# Recognition of a cro/C1-type helix-turn-helix protein by a minibinder

The target is a protein from Gammaproteobacteria with a cro/C1-type helix-turn-helix (HTH) domain, a fold commonly used to bind DNA. The sequence shown may be only one domain of the protein.

Target sequence: MPNNQHVKRVAKIIGTQVELAKRLGVKPATVNQWVTGVRRVPPIRAVQMEDITDGVVSRIDLCPNFPWQTLEKAG

The starting design is a helical minibinder of 77 residues: SLTKQEALNKYMVELVLVFKKIAAAMRKKGKPQKAINKLADEVNDAIETLKNAKSAKEIEKLGKKFLKKFKKILAAQ

Predicted complex (target, then binder):
Amino acid sequence: MPNNQHVKRVAKIIGTQVELAKRLGVKPATVNQWVTGVRRVPPIRAVQMEDITDGVVSRIDLCPNFPWQTLEKAG
Amino acid sequence: SLTKQEALNKYMVELVLVFKKIAAAMRKKGKPQKAINKLADEVNDAIETLKNAKSAKEIEKLGKKFLKKFKKILAAQ
Repeated sequence: MPNNQHVKRVAKIIGTQVELAKRLGVKPATVNQWVTGVRRVPPIRAVQMEDITDGVVSRIDLCPNFPWQTLEKAG
Repeated sequence: SLTKQEALNKYMVELVLVFKKIAAAMRKKGKPQKAINKLADEVNDAIETLKNAKSAKEIEKLGKKFLKKFKKILAAQ
């Protein structure tokens, strides 16, 4: 499985994967699992990562399988 | 009646939307990131509970309960 480049981009903007984990209040292992593709990024975490990067890394890129268009119409 | 997957998608979308609204309100009020992280954990736990539900009917019942809780939190912002 290819690495998740978008989570790597978030970590680089924040500083490190450990710093990203601290910012989100998750374990560093969780961030590593997202980076390696072992676990998919949940939509809540995709929203958080988009917010802390001021939109530089999009929730759509971080969590592409979530129906973001349906959410935008509902909002 | 919705299928199990349709019910799950509906309530996950609603829960993510209400999270976004609460988080935006918290940021506008200058709430610390720790408060937003705690909310994210709670909404994520609600979504995981819905994913583990055994039927569309159970998803609808739990989804309505979770949304009522979080909409009350939003209204209090």

The site on the target combines a nonpolar patch, including Pro43, Ile44, Phe66 and Leu71, with a polar border formed by Arg45, Gln48 and the backbone of Arg23 and Leu24. The binder's first helix lies across the patch, while its second runs from the border to Ile44.

All structures and binding outcomes here are computational predictions, and none has been measured. Each variant is made from the best design so far, the incumbent, and compared with it.

## The first helix at target Phe66

The first mutation is methionine 12 to arginine, at a position that rests against the target's Phe66. The variant is expected to be a stronger binder and becomes the incumbent. Arg12 still lies on Phe66, and no new partner appears. Arginine may suit this spot because its hydrocarbon stem can cover the ring while its charged tip stays in water.

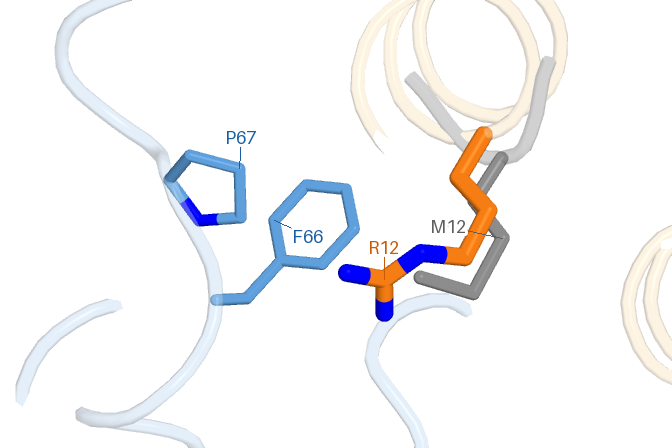
Methionine 12 to arginine beside target Phe66 and Pro67, with the old side chain gray, the new one orange and target residues blue. Only one of the repeated predictions is pictured each time, with dashes for its possible hydrogen bonds; the text goes by what most predictions agree on, which may be fewer bonds.

## The polar border and the neighboring patch

Two mutations in the second helix come together: alanine 40 to tyrosine and aspartate 41 to glutamate. Ala40 sits against the target's Gln48, and Asp41 forms a salt bridge with its Arg45. The pair is computed to be highly unfavorable, and no reliable pose emerges. A ring may not fit where a methyl group did, although the longer acid could also be responsible.

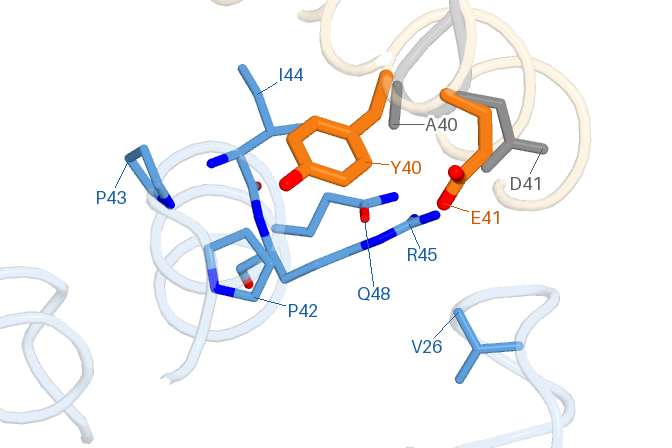
Alanine 40 to tyrosine and aspartate 41 to glutamate, overlaid on the earlier pose near target Ile44, Arg45 and Gln48.

The next variant combines valine 16 to glutamate with asparagine 37 to tyrosine. Val16, in the first helix, touches the target's Pro43, Ile44, Phe66 and Leu71. Asn37, in the second, rests on target Leu24 and hydrogen-bonds to Gln48 and to the backbone of Arg23 and Leu24. This variant underperforms badly in silico, and its placement is uncertain. Burying a charge and replacing a small hydrogen-bonding amide with a ring are both plausible causes.

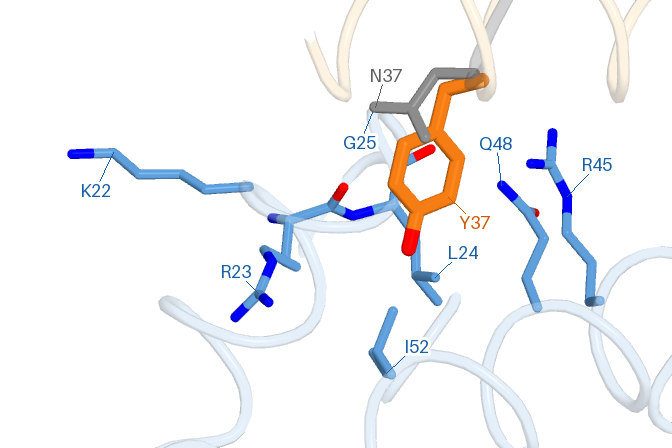
Asparagine 37 to tyrosine, overlaid on the earlier pose near target Arg23, Leu24 and Gln48.

On its own, asparagine 37 to glutamine keeps the amide that bonds to the target's backbone and Gln48, but adds a methylene group. It is expected to reduce affinity sharply, and the model cannot settle on a complex. Hydrogen bonds depend on distance and angle, so the extra reach may be awkward in this design.

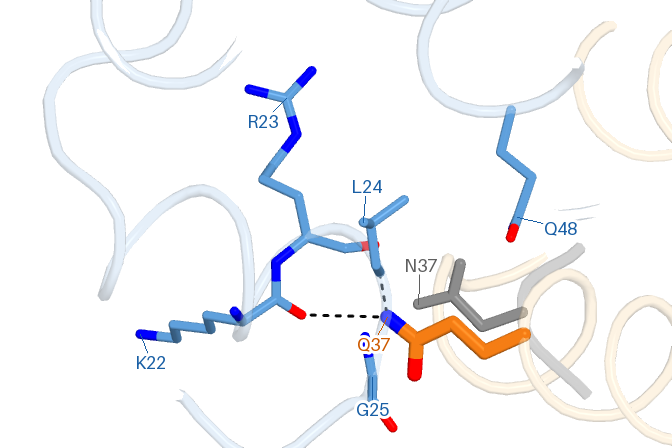
Asparagine 37 to glutamine beside target Arg23, Leu24 and Gln48.

Alanine 40 to methionine puts a long, flexible side chain at the contact with the target's Gln48. The result is expected to be a much weaker binder. Met40 reaches target Ile44 and Arg45 as well as Gln48, and the binder's Asn44 meets target Pro42. However, the binder's Val13, Val16 and Leu17 lose touch with target Phe66, Pro43 and Gly75, respectively, and its Lys51 comes close to the like-charged target Arg40. The added bulk seems to gain local contact at the expense of the overall fit.

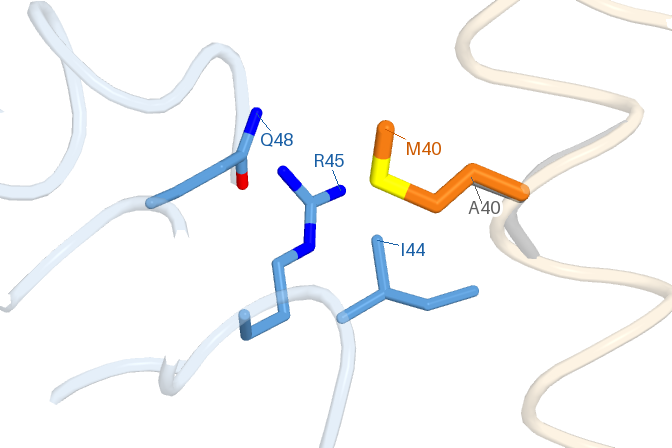
Alanine 40 to methionine near target Ile44, Arg45 and Gln48, with the old binder overlaid on the new pose.

Phenylalanine 19 to isoleucine replaces a first-helix ring that lies against the target's Ile44, Val47 and Gln48. The mutation is computed to be strongly unfavorable and leaves no dependable pose. Isoleucine is also nonpolar, but its shorter, branched shape probably cannot fill the same space.

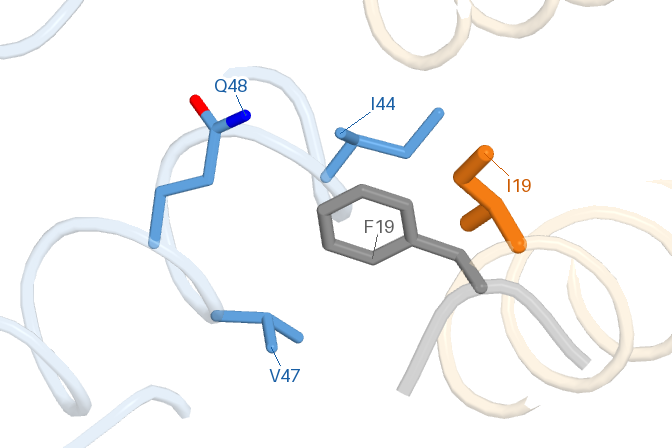
Phenylalanine 19 to isoleucine beside target Ile44, Val47 and Gln48.

## The second helix along the target's arginines

Asparagine 37 to glutamine returns, now paired with lysine 51 to glutamate. Asn37 bonds to the target's Gln48 and to the backbone of Arg23 and Leu24, whereas Lys51 has no lasting partner. The variant outperforms the incumbent in silico, and both mutations are carried forward.

The binder shifts on the target. Gln37 keeps only the bond to Gln48, and Glu51 just grazes target Arg40. The binder's Arg12 gains a hydrogen bond to the backbone of target Asn65, while its Ala40 and Asn44 meet target Ile44 and Pro42. Meanwhile, its Val13, Val16 and Leu17 part from target Phe66, Ile44 and Gly75, respectively.

Because Gln37 alone fares so poorly, Glu51 makes the difference between those two variants, though it is never tested with Asn37. Reversing a charge near target Arg40 may permit a pose that accommodates the longer amide.

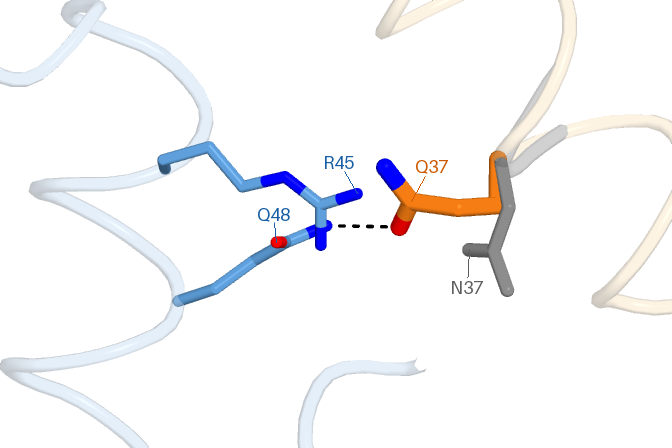
Asparagine 37 to glutamine near target Arg45 and Gln48, with the old binder overlaid on the new pose.

The binder's Asn44 now touches the target's Pro42 and Ile44 and hydrogen-bonds to the Ile44 backbone. Mutating asparagine 44 to aspartate is expected to enhance affinity, and this variant becomes the incumbent. Asp44 keeps those contacts and also bonds to the backbone of target Arg45. The binder's Gln37 regains target Leu24 and bonds through its own backbone to Arg45, while its Ala40 leaves target Ile44.

Target Ile44 and Arg45 lie at the start of a helix, where backbone NH groups lack their usual partners. A carboxylate can accept hydrogen bonds at both oxygens, so it probably caps this positive helix end better than an amide does.

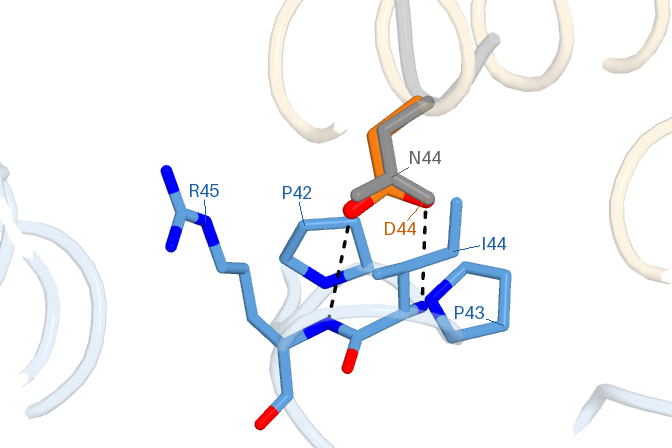
Asparagine 44 to aspartate beside target Pro42, Pro43, Ile44 and Arg45.

## The first helix across the nonpolar patch

Lysine 20 to phenylalanine alters a residue that has no persistent target contact in the current pose. The mutation is computed to be neutral, and the incumbent stays. Phe20 does reach the target's Val47, but this contact is perhaps too peripheral to matter.

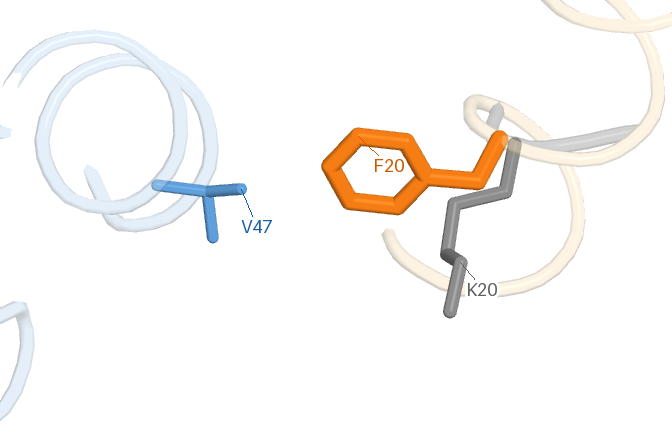
Lysine 20 to phenylalanine beside target Val47.

Valine 13 to asparagine and valine 16 to serine are made together. Val13 lies on the target's Thr70 and Leu71, and Val16 on its Pro43, Phe66 and Leu71. Expected affinity is greatly reduced, and no convincing complex is predicted. Small polar side chains are probably poor cover for this greasy surface, though the two mutations cannot be judged separately.

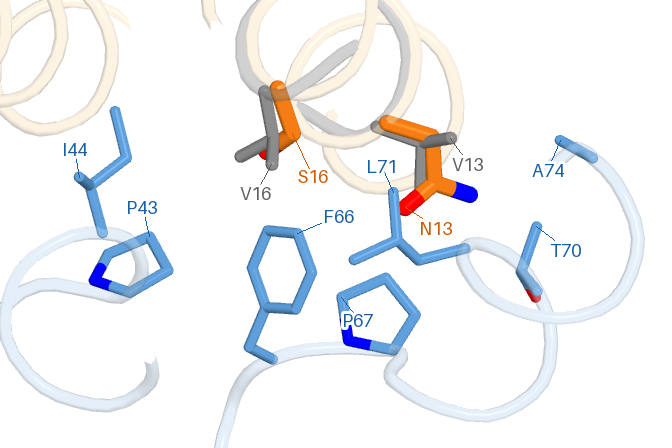
Valine 13 to asparagine and valine 16 to serine, overlaid on the earlier pose near target Pro43, Phe66, Thr70 and Leu71.

Another pair is asparagine 9 to valine and arginine 12 to phenylalanine. Asn9 touches the target's Pro67, while Arg12 covers its Phe66 and bonds to its Asn65 backbone. The variant underperforms by a wide margin in silico. Val9 adds target Thr70 and Phe12 adds Pro67, but the Asn65 bond disappears and the binder's Val16 loses target Pro43. The new packing at the edge may disturb the center of the interface, with either mutation a possible cause.

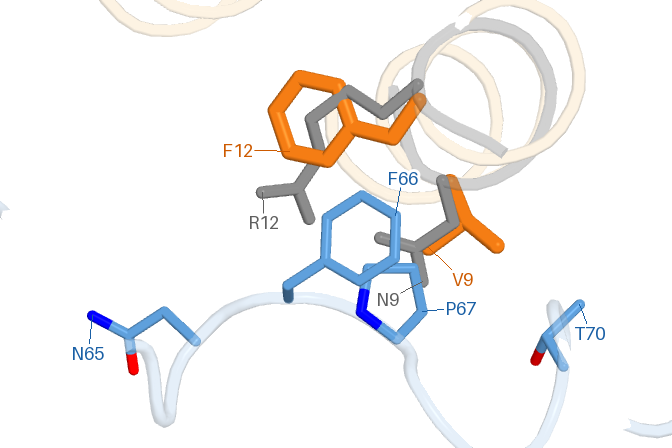
Asparagine 9 to valine and arginine 12 to phenylalanine beside target Asn65, Phe66, Pro67 and Thr70.

## The surfaces around target Ile44 and Leu71

Aspartate 44 to tyrosine replaces the side chain that touches the target's Pro42 and Ile44 and bonds to the backbone of Ile44 and Arg45. The variant is expected to be a far weaker binder, with no well-defined pose. Tyrosine is probably too large to cap the helix in the way that a short acid or amide can.

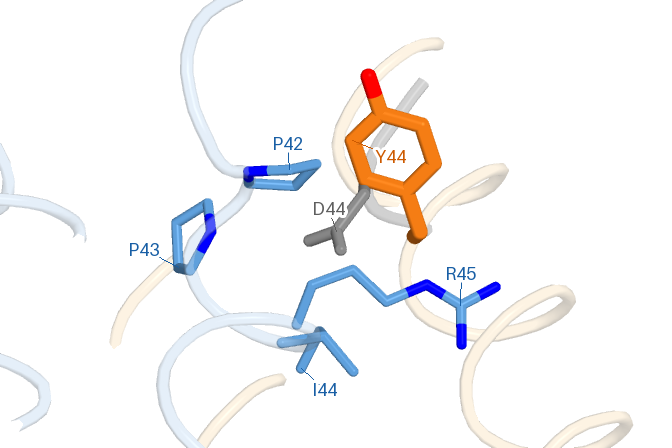
Aspartate 44 to tyrosine beside target Pro42, Pro43, Ile44 and Arg45.

In the first helix, leucine 17 to histidine changes a residue that leans on the target's Leu71. This is computed to be unfavorable. His17 keeps the contact, but its polar ring is likely a poorer match for a leucine than an aliphatic side chain is.

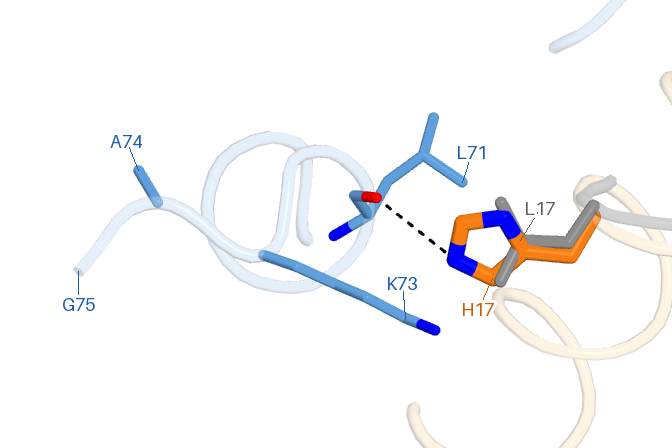
Leucine 17 to histidine near target Leu71, Ala74 and Gly75.

## The margins of the interface

Arginine 12 to tyrosine is combined with aspartate 41 to glycine. Arg12 contacts the target's Phe66 and Asn65 backbone, and Asp41 pairs with its Arg45. The variant performs about as well as the incumbent in silico and is not kept.

Tyr12 lies on target Phe66 and Pro67 without the Asn65 bond, and Gly41 hardly reaches Arg45. The binder's Asp44 takes over the salt bridge while giving up target Ile44, and its Gln37 gains a bond to the target's Arg23 backbone. This rearrangement may offset the losses. It also shows that a ring at position 12 can be tolerated, at least in this combination.

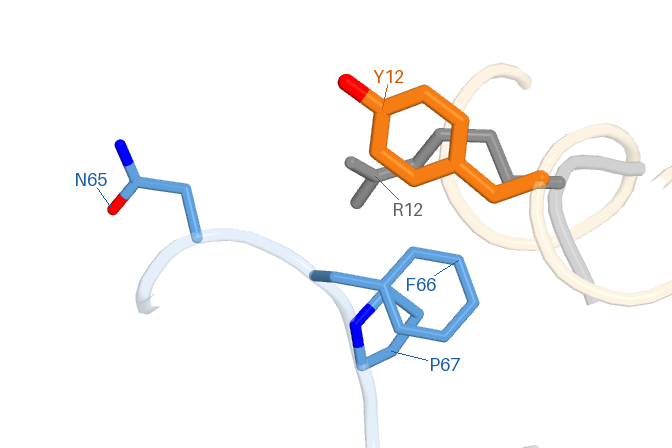
Arginine 12 to tyrosine beside target Asn65, Phe66 and Pro67.

Alanine 75 to lysine falls in the third helix, where the original residue makes no sustained contact with the target. Expected affinity is essentially unchanged, so the mutation is dropped. Lys75 finds no partner either, which probably explains the indifference.

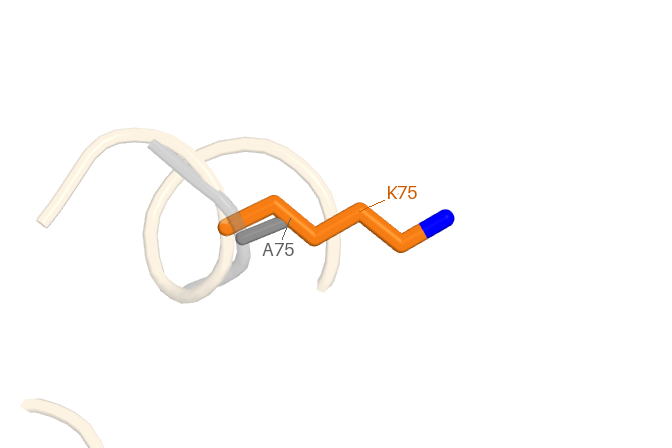
Alanine 75 to lysine, with no target residue close enough to be drawn.

Phenylalanine 19 to tyrosine adds a hydroxyl group to the ring that rests on the target's Ile44. It is computed to be neither favorable nor unfavorable, and the incumbent remains. Tyr19 holds the same contact. Together with the isoleucine variant, made on an earlier design, this suggests that the ring is the important feature.

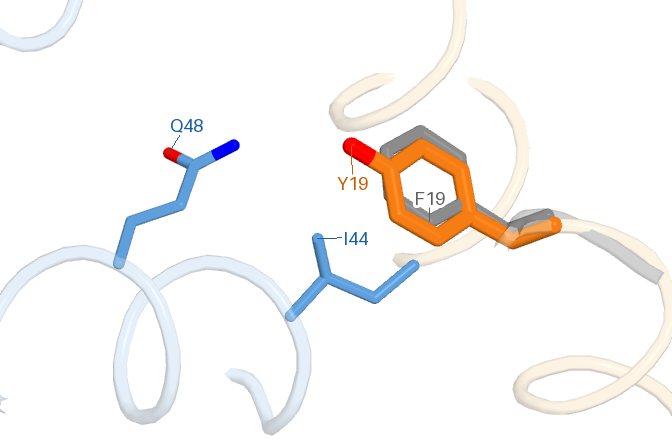
Phenylalanine 19 to tyrosine beside target Ile44 and Gln48.

Asparagine 9 to aspartate places a charge at the contact with the target's Pro67. The variant is expected to bind about as strongly as the incumbent and does not replace it. Asp9 still touches Pro67, and the binder's Gln37 picks up target Gly25. This edge position seems exposed enough to accept either an amide or an acid.

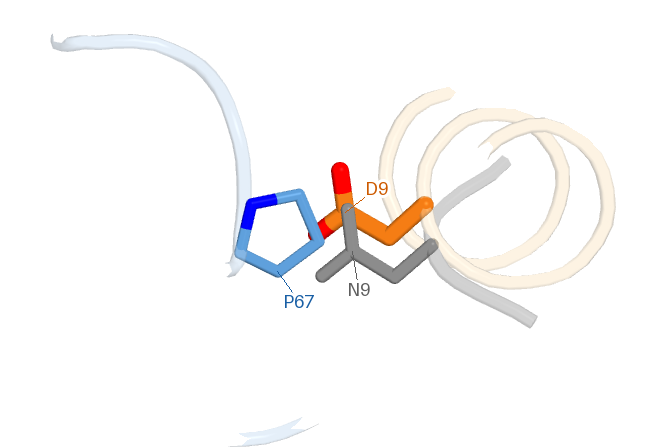
Asparagine 9 to aspartate beside target Pro67.

## The assembled interface

The best design carries methionine 12 to arginine, asparagine 37 to glutamine, asparagine 44 to aspartate and lysine 51 to glutamate. It is expected to be a much stronger binder than the starting design, and its interface is predicted with confidence.

Final sequence: SLTKQEALNKYRVELVLVFKKIAAAMRKKGKPQKAIQKLADEVDDAIETLENAKSAKEIEKLGKKFLKKFKKILAAQ

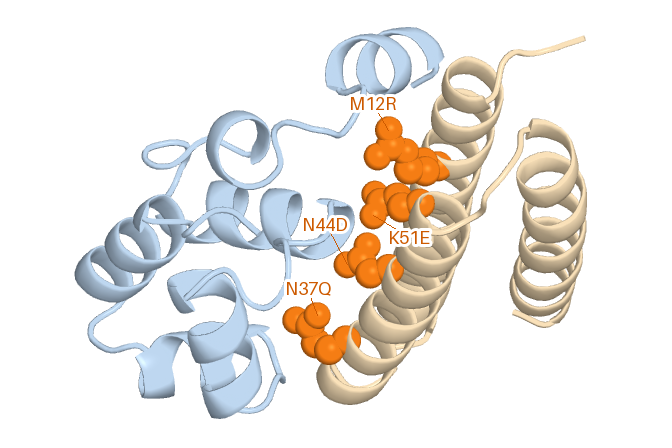
The final complex, with the target pale blue, the binder pale orange and the side chains that differ from the start as orange spheres.

On the first helix, the predictions favor nonpolar side chains at positions 13, 16 and 17 over the target's Pro43, Phe66 and Leu71, and an aromatic ring at 19 against its Ile44. Arginine suits position 12, where it covers target Phe66 and reaches the Asn65 backbone.

On the second helix, they favor a short acid at position 44 to cap the target helix at Ile44 and Arg45, flanked by the nonpolar Val43 and Ile47, which are never varied. Position 40 does best left small. Glutamine at 37 bonds to target Leu24, Arg45 and Gln48, but is favored only in company with Glu51. The binder's Asp41 and Glu48 pair with target Arg45 and Arg39, although the former appears dispensable when Asp44 takes its role.

The predictions argue against polar groups over the nonpolar patch, bulk at positions 40 and 44, and loss of the ring at 19. They also warn against adding contacts for their own sake, since extra packing at the margins brings no computed gain here and can come with losses at the center.